The target is UDP-N-acetylglucosamine 2-epimerase from a hydrothermal vent metagenome, possibly just one domain of it: MLGPVRQEVLSGYSNKSKFDKLNTKLKYFEDTQIVDDDYVQAATFSNTCRSKGVQGSHIDFLICAVAFRLKSEIFTTDNDFSYYEKHIPIQLFKM

The starting binder was a nanobody, numbered here sequentially along its chain: QVQLVESGGGLVQAGGSLRLSCAASGSTTGVVTQGWYRQAPGKQRELVATIWDDGTIKYADSVKGRFTISRDNAKNTVYLQMNSLKPEDTAVYYCRHLLFTDGEYESYWGQGTQVTVSS

Structure prediction before any mutation:
Amino acid sequence: MLGPVRQEVLSGYSNKSKFDKLNTKLKYFEDTQIVDDDYVQAATFSNTCRSKGVQGSHIDFLICAVAFRLKSEIFTTDNDFSYYEKHIPIQLFKM
Amino acid sequence: QVQLVESGGGLVQAGGSLRLSCAASGSTTGVVTQGWYRQAPGKQRELVATIWDDGTIKYADSVKGRFTISRDNAKNTVYLQMNSLKPEDTAVYYCRHLLFTDGEYESYWGQGTQVTVSS
Repeated sequence: MLGPVRQEVLSGYSNKSKFDKLNTKLKYFEDTQIVDDDYVQAATFSNTCRSKGVQGSHIDFLICAVAFRLKSEIFTTDNDFSYYEKHIPIQLFKM
Repeated sequence: QVQLVESGGGLVQAGGSLRLSCAASGSTTGVVTQGWYRQAPGKQRELVATIWDDGTIKYADSVKGRFTISRDNAKNTVYLQMNSLKPEDTAVYYCRHLLFTDGEYESYWGQGTQVTVSS
């Protein structure tokens, strides 16, 4: 399911560094099913964070929604997630 | 709406134990998670332990087997039993409650309690 969506999203980027970051994030979904409720939850997380002055990408909040549903930790070096963690129910593994 | 007060911190020798308490005042309707975070000087705040509204518990790898989170809903209090303490556990420990009300999440934090583990 994610293959065609992944390719379409990546082709829209012009910055090599942003492209590499997005590609890394999309690999999170290669072995994980996304369900319709995840999109709704991602919107709720985005709205919550925005109301607190924290902006994030749609893919970031989708990662958060899936992790929330699975009660799984998020393993990332992307510092943006530490700002989300202040306001929404995600659990970061910090190394 | 919700105020959290941590207690039970202090100075302890390595190998010792402490029990932290987090007393909540105000309404806790809509709790999603309750947990403990810690922040050592010059470091980012990190998750230590979480208990979900359905009772699911998660721990950071660095504290598994040594720390136990629990709660007493009658006292509106969450605990962190810390055993086999190490100098690396030295930090300010913060209690957090995350609530979902009126379509939004709201995070409440305590002021923190200092834990210092001497070797």

The site was a largely helical surface with adjoining loops. The binder's CDR2 lay against target F68, K71 and Q91, with binder V32 from CDR1 alongside. CDR3 covered the target's E85–P89 stretch and reached the helix running from Q41 to K52. All structures and outcomes here are computed predictions, untested by experiment.

## Variant 1: I57→L, K58→R, L98→M

In simulations of the complex, this variant was predicted to bind more favorably than the starting design. In CDR2, R58 kept the lysine's hydrogen bond to the backbone of target K71 and traded contact with target Q91 for a salt bridge to target E73. In CDR3, M98 added target H87 to the leucine's contacts with I88 and P89. Position 57 had no lasting contact either way. The arginine, the methionine or both may have helped, and all three substitutions entered the running best.

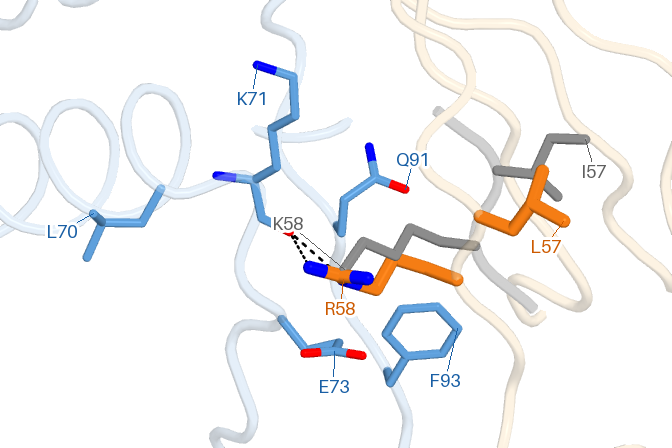
K58→R and I57→L near target K71, E73 and Q91, with old side chains gray, new ones orange and target residues blue. Only one of the repeated predictions is pictured each time, with dashes for its possible hydrogen bonds; a bond that most other predictions lack is treated as absent in the text.

## Variant 2: D54→G, S107→T

Once D54→G and S107→T were in the sequence, predicted affinity was far lower. Binder D54 had formed a salt bridge with target K71, which glycine could not replace. T107 gained a hydrogen bond to the backbone of target K86, a residue the serine had only grazed. The lost charge pair seems the likelier cause, though neither substitution was tried alone.

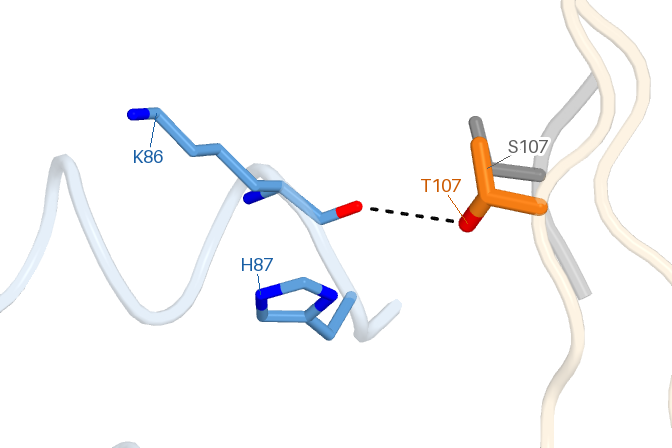
S107→T beside target K86 and H87.

## Variant 3: V32→K, R58→A

For V32→K with R58→A, the computed call was much worse. The CDR1 valine had rested against target F68 and P89, a nonpolar patch poorly suited to a charge, and lysine made no lasting contact. Alanine at 58 gave up both the bond to the target's K71 backbone and the salt bridge to E73. Either loss could have mattered.

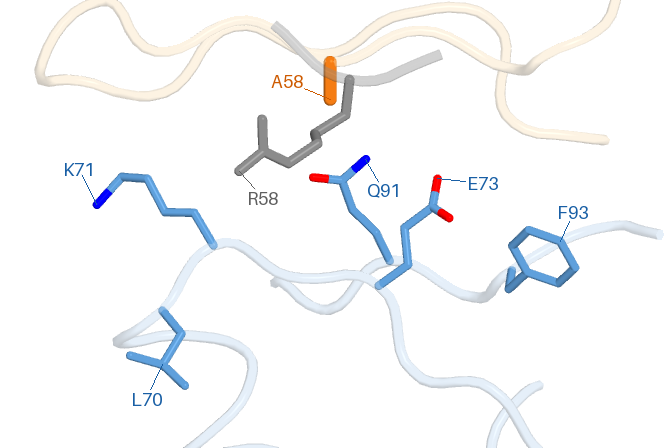
R58→A near target K71, E73 and Q91.

## Variant 4: M98→E

When we introduced M98→E, the model predicted looser binding. The glutamate still touched target I88 and P89 but lost H87, and the binder's framework residue Y37 let go of target E85. A carboxylate is costly to bury against nonpolar side chains, and nearby target E85 carries the same charge, so this position probably prefers an uncharged residue.

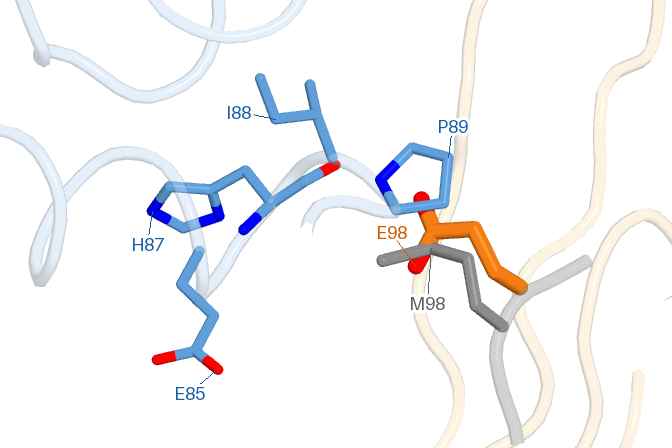
M98→E among target E85, H87, I88 and P89.

## Variant 5: R96→Q, Y105→S, S107→F

With these three CDR3 substitutions, the binder was expected to bind much less avidly. Binder R96 had hydrogen-bonded to the backbone of target E85 and K86, and the shorter glutamine held neither. Binder Y105 had bonded to target Q41 and lain against F45 and P89; serine instead met target H87 and I88. F107 leaned on target K86. The whole binder shifted, and its new contacts apparently could not make up for the old ones.

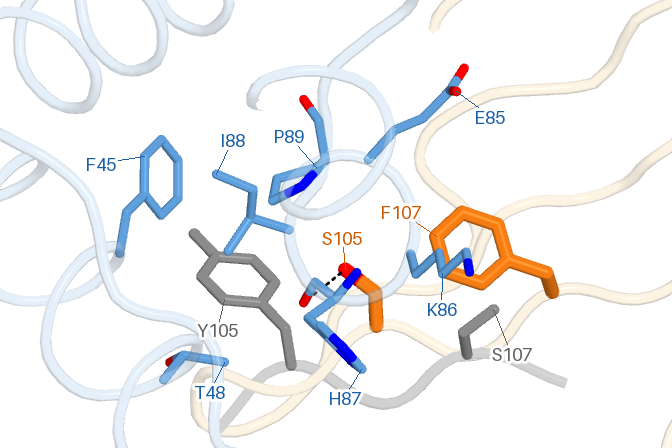
Y105→S and S107→F with target F45, K86, H87, I88 and P89.

## Variant 6: T50→N, R96→G, Y105→F

In simulations, this variant was predicted to bind far less favorably than the running best, and the model could not place it reliably. The substitutions altered binder T50, which had bonded to target Q91, removed the arginine at 96, and took away the Y105 hydroxyl, the likely partner of target Q41. Without a dependable structure, the blame could not be divided.

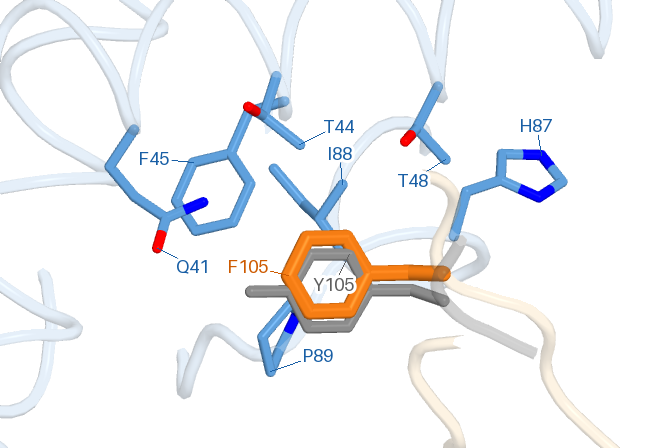
Y105→F near target Q41, T44, F45 and P89.

## Variant 7: V32→P, R96→T

With V32→P and R96→T in place, predicted affinity fell sharply. Proline lost the valine's contacts with target F68 and P89, while threonine lost the arginine's bonds to the target backbone at E85 and K86. Binder D54's salt bridge to target K71 also disappeared. Arginine can offer hydrogen bonds to backbone carbonyls from a distance that threonine cannot span, although the proline may have done harm of its own.

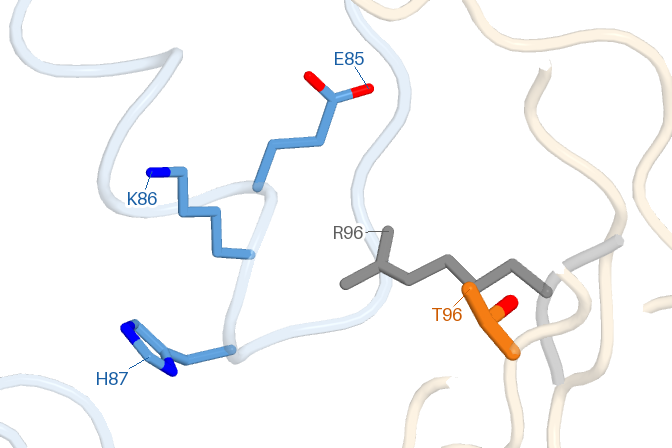
R96→T beside target E85, K86 and H87.

## Variant 8: T56→E

For T56→E, the computed call was no real difference. Both side chains lay against target K71. A glutamate beside a lysine might look like a ready salt bridge, but none appeared, and binder D54 lost some of its close contact with that lysine. The running best kept T56.

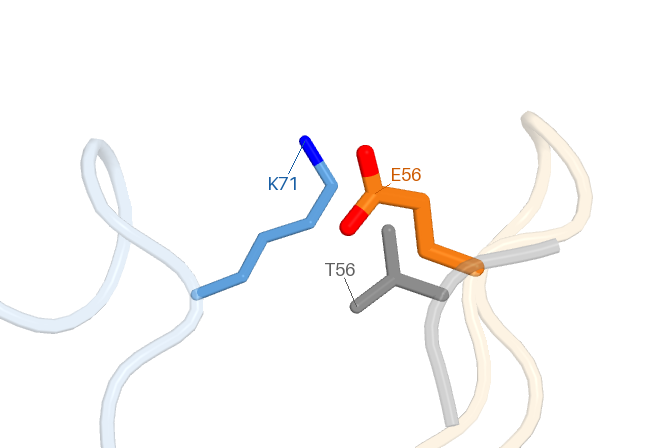
T56→E next to target K71.

## Variant 9: R58→Y, Y59→A, Y105→N

Introducing these three substitutions gave far looser predicted binding, with no trustworthy arrangement of the complex. Binder Y59 had only brushed target F93. The larger sacrifices were probably R58, whose charge had paired with target E73, and Y105, whose ring had covered target F45 and P89. Asparagine is small and polar, a poor substitute for that ring.

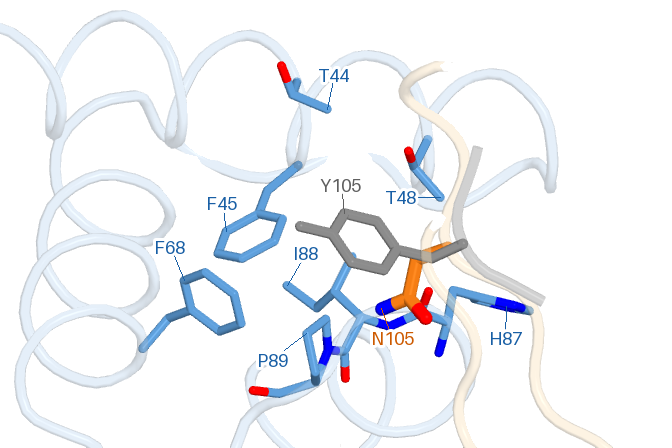
Y105→N, laid onto the earlier design's pose, near target T44, F45 and P89.

## Variant 10: M98→F

With M98→F, the binder was expected to bind more avidly. Phenylalanine touched the same target residues as methionine, H87, I88 and P89, so its broad, rigid ring may simply have fitted them better. Elsewhere, binder E104 gained a hydrogen bond to target S51 and the binder's Y105 backbone gained one to target T48, while binder Y37 released target E85. This became the running best.

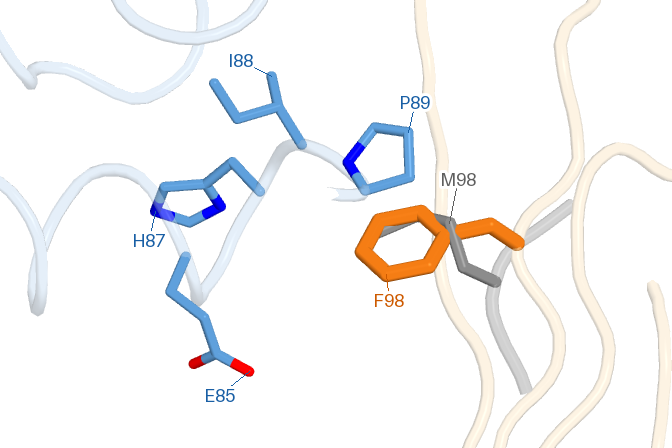
M98→F against target E85, H87, I88 and P89.

## Variant 11: L57→T, F98→Y

In simulations, this variant was predicted to bind about as favorably as the running best. Position 57 again stayed clear of the target. Y98 kept contact with target I88 and P89, lost H87, and hydrogen-bonded to target E85 and the nearby backbone. Those bonds brought no net gain, perhaps because burying a hydroxyl costs about what its bonds repay. Neither substitution was kept.

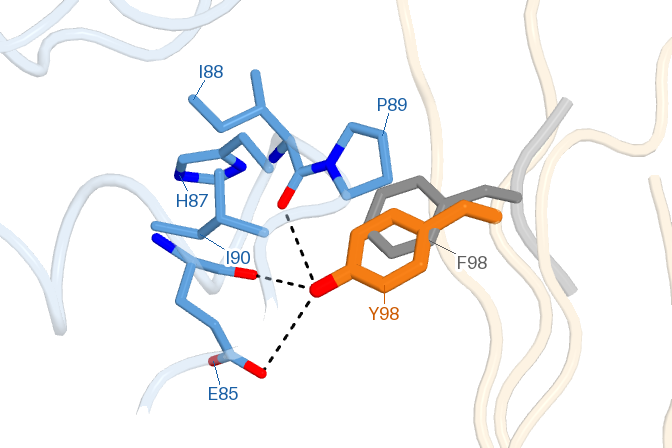
F98→Y among target E85, H87, I88 and P89.

## Variant 12: W52→D

Once W52→D was in the sequence, predicted affinity was far lower, and the model found no convincing placement. This CDR2 tryptophan had lain against target F68 and K71. Aspartate could in principle pair with the lysine, but it offers almost none of the indole's nonpolar surface. As a lone substitution, it pointed directly to the tryptophan as an anchor.

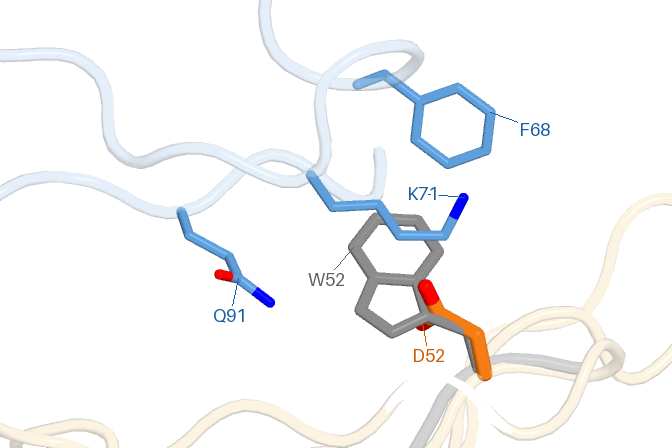
W52→D, laid onto the earlier design's pose, near target F68, K71 and Q91.

## Variant 13: F98→M, E104→Q

For F98→M with E104→Q, the computed call was worse. Methionine still reached target H87, I88 and P89, but Q104 only skimmed target S51, where the glutamate had made a hydrogen bond. The binder's Y105 backbone also lost its bond to target T48. Since this undid the substitution in variant 10, the methionine could explain the decline without any harm from the glutamine.

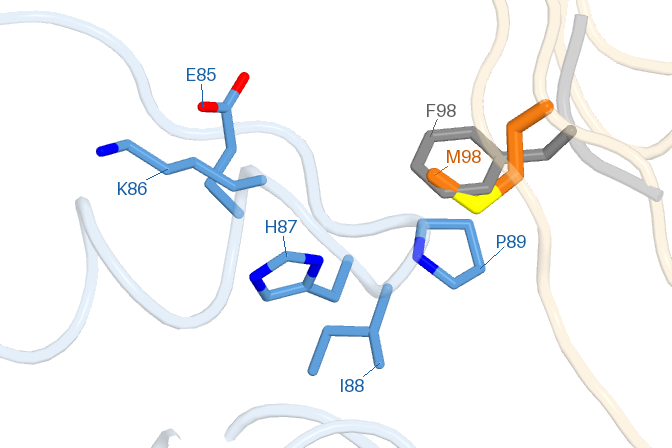
F98→M beside target H87, I88 and P89.

## Variant 14: F100→L, E104→Y

When we introduced F100→L and E104→Y, the model predicted tighter binding. L100 kept only a faint touch on target T44, where phenylalanine had made firmer contact. Y104 exchanged the hydrogen bond to target S51 for close contact with both N47 and S51. A flat ring lying along that helix is a plausible source of the gain, though the leucine's share is unknown. Both were carried into the running best.

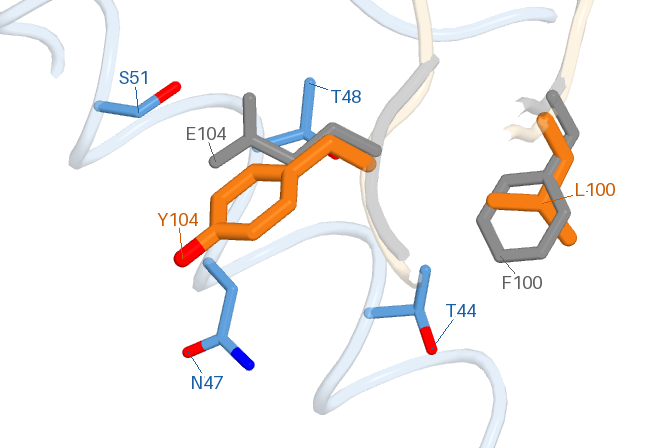
E104→Y and F100→L along target T44, N47, T48 and S51.

## Variant 15: T33→V, Y104→R, S107→G

With these three substitutions, the binder was expected to bind less avidly. R104 merely grazed target T48 and S51, giving up the tyrosine's hold on N47 and S51. Binder positions 33 and 107 had made only marginal contacts to begin with, while binder T50 lost its bond to target Q91. The result fitted a preference for a ring at 104 without isolating it.

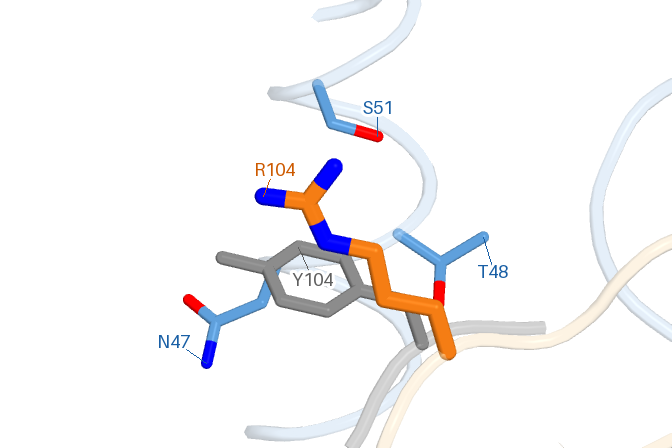
Y104→R near target N47, T48 and S51.

## Variant 16: T56→S, R96→K, G103→A

In simulations, this variant was predicted to bind less favorably than the running best. S56 still touched target K71, and position 103 remained at the fringe of target T44 and T48. The clear change was at 96, where lysine kept the positive charge but lost the bonds to the backbone of target E85 and K86. That suggests arginine's reach and branched, hydrogen-bonding tip mattered beyond its charge.

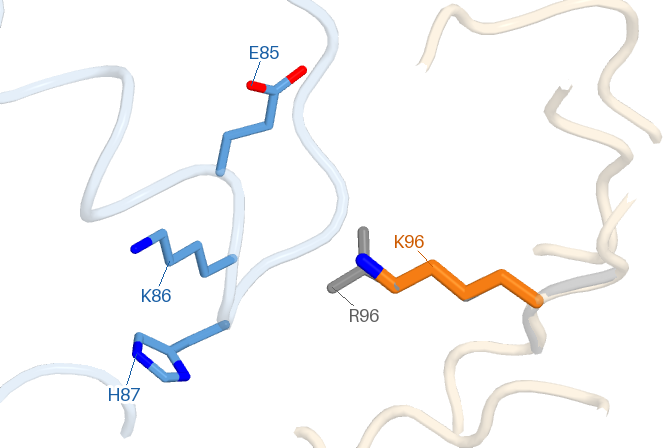
R96→K beside target E85, K86 and H87.

## Variant 17: Y105→R

Once Y105→R was in the sequence, predicted affinity dropped steeply, and no reliable complex emerged. The tyrosine had nestled against target T44, F45 and P89, hydrogen-bonding to Q41 and, through its backbone, to T48. Arginine is also large, but a flexible, charged chain probably suits this partly nonpolar surface poorly. Here the loss could be traced to position 105 alone.

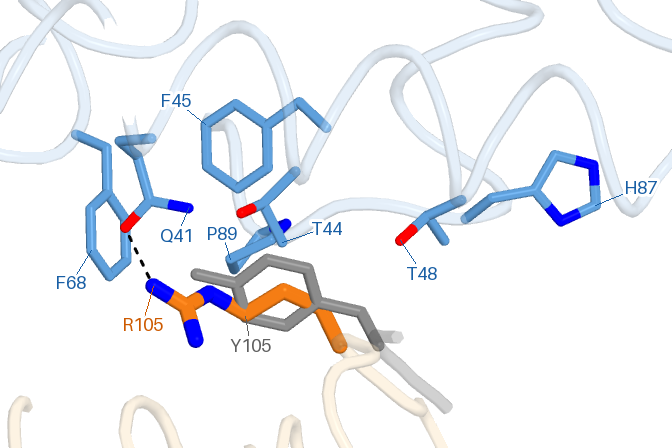
Y105→R near target Q41, T44, F45, T48 and P89.

## The resulting design

The overall best was variant 14: QVQLVESGGGLVQAGGSLRLSCAASGSTTGVVTQGWYRQAPGKQRELVATIWDDGTLRYADSVKGRFTISRDNAKNTVYLQMNSLKPEDTAVYYCRHFLLTDGYYESYWGQGTQVTVSS

It differed from the start by I57→L, K58→R, L98→F, F100→L and E104→Y. Its predicted binding was far better, and its interface was modelled with confidence.

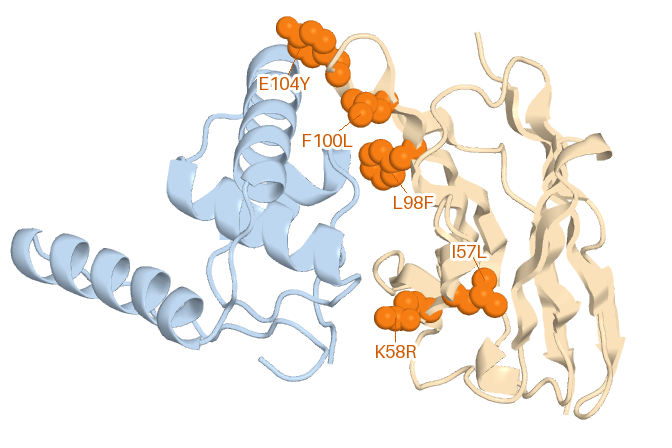
The whole final complex, with the target pale blue, the binder pale orange and side chains that differ from the start as orange spheres.

## What this target wants

The predictions favor aromatic side chains at the core of the interface: binder W52 against target F68, K71 and Q91; binder Y105 between target Q41, T44, F45 and P89; and phenylalanine at binder 98 over target H87, I88 and P89, where tyrosine appeared to serve about as well. Single substitutions support all three positions. A tyrosine at binder 104, along target N47 and S51, also looks favorable, though it was only tested alongside other changes.

With that same caveat, the predictions favor keeping binder R96 on the target's E85–K86 backbone, D54 paired with target K71, R58 bonded to that lysine's backbone, and a small nonpolar V32 against target F68. Binder T50 and E106 also contacted target Q91 and K52 in the final model, but their importance was not established. Binder positions 56 and 57 looked more forgiving.

The changes to avoid, by these predictions, are charged residues at binder 52, 98 or 105 and shorter replacements for R96, even lysine. An added hydrogen bond or a nearby opposite charge was no guarantee of better predicted binding.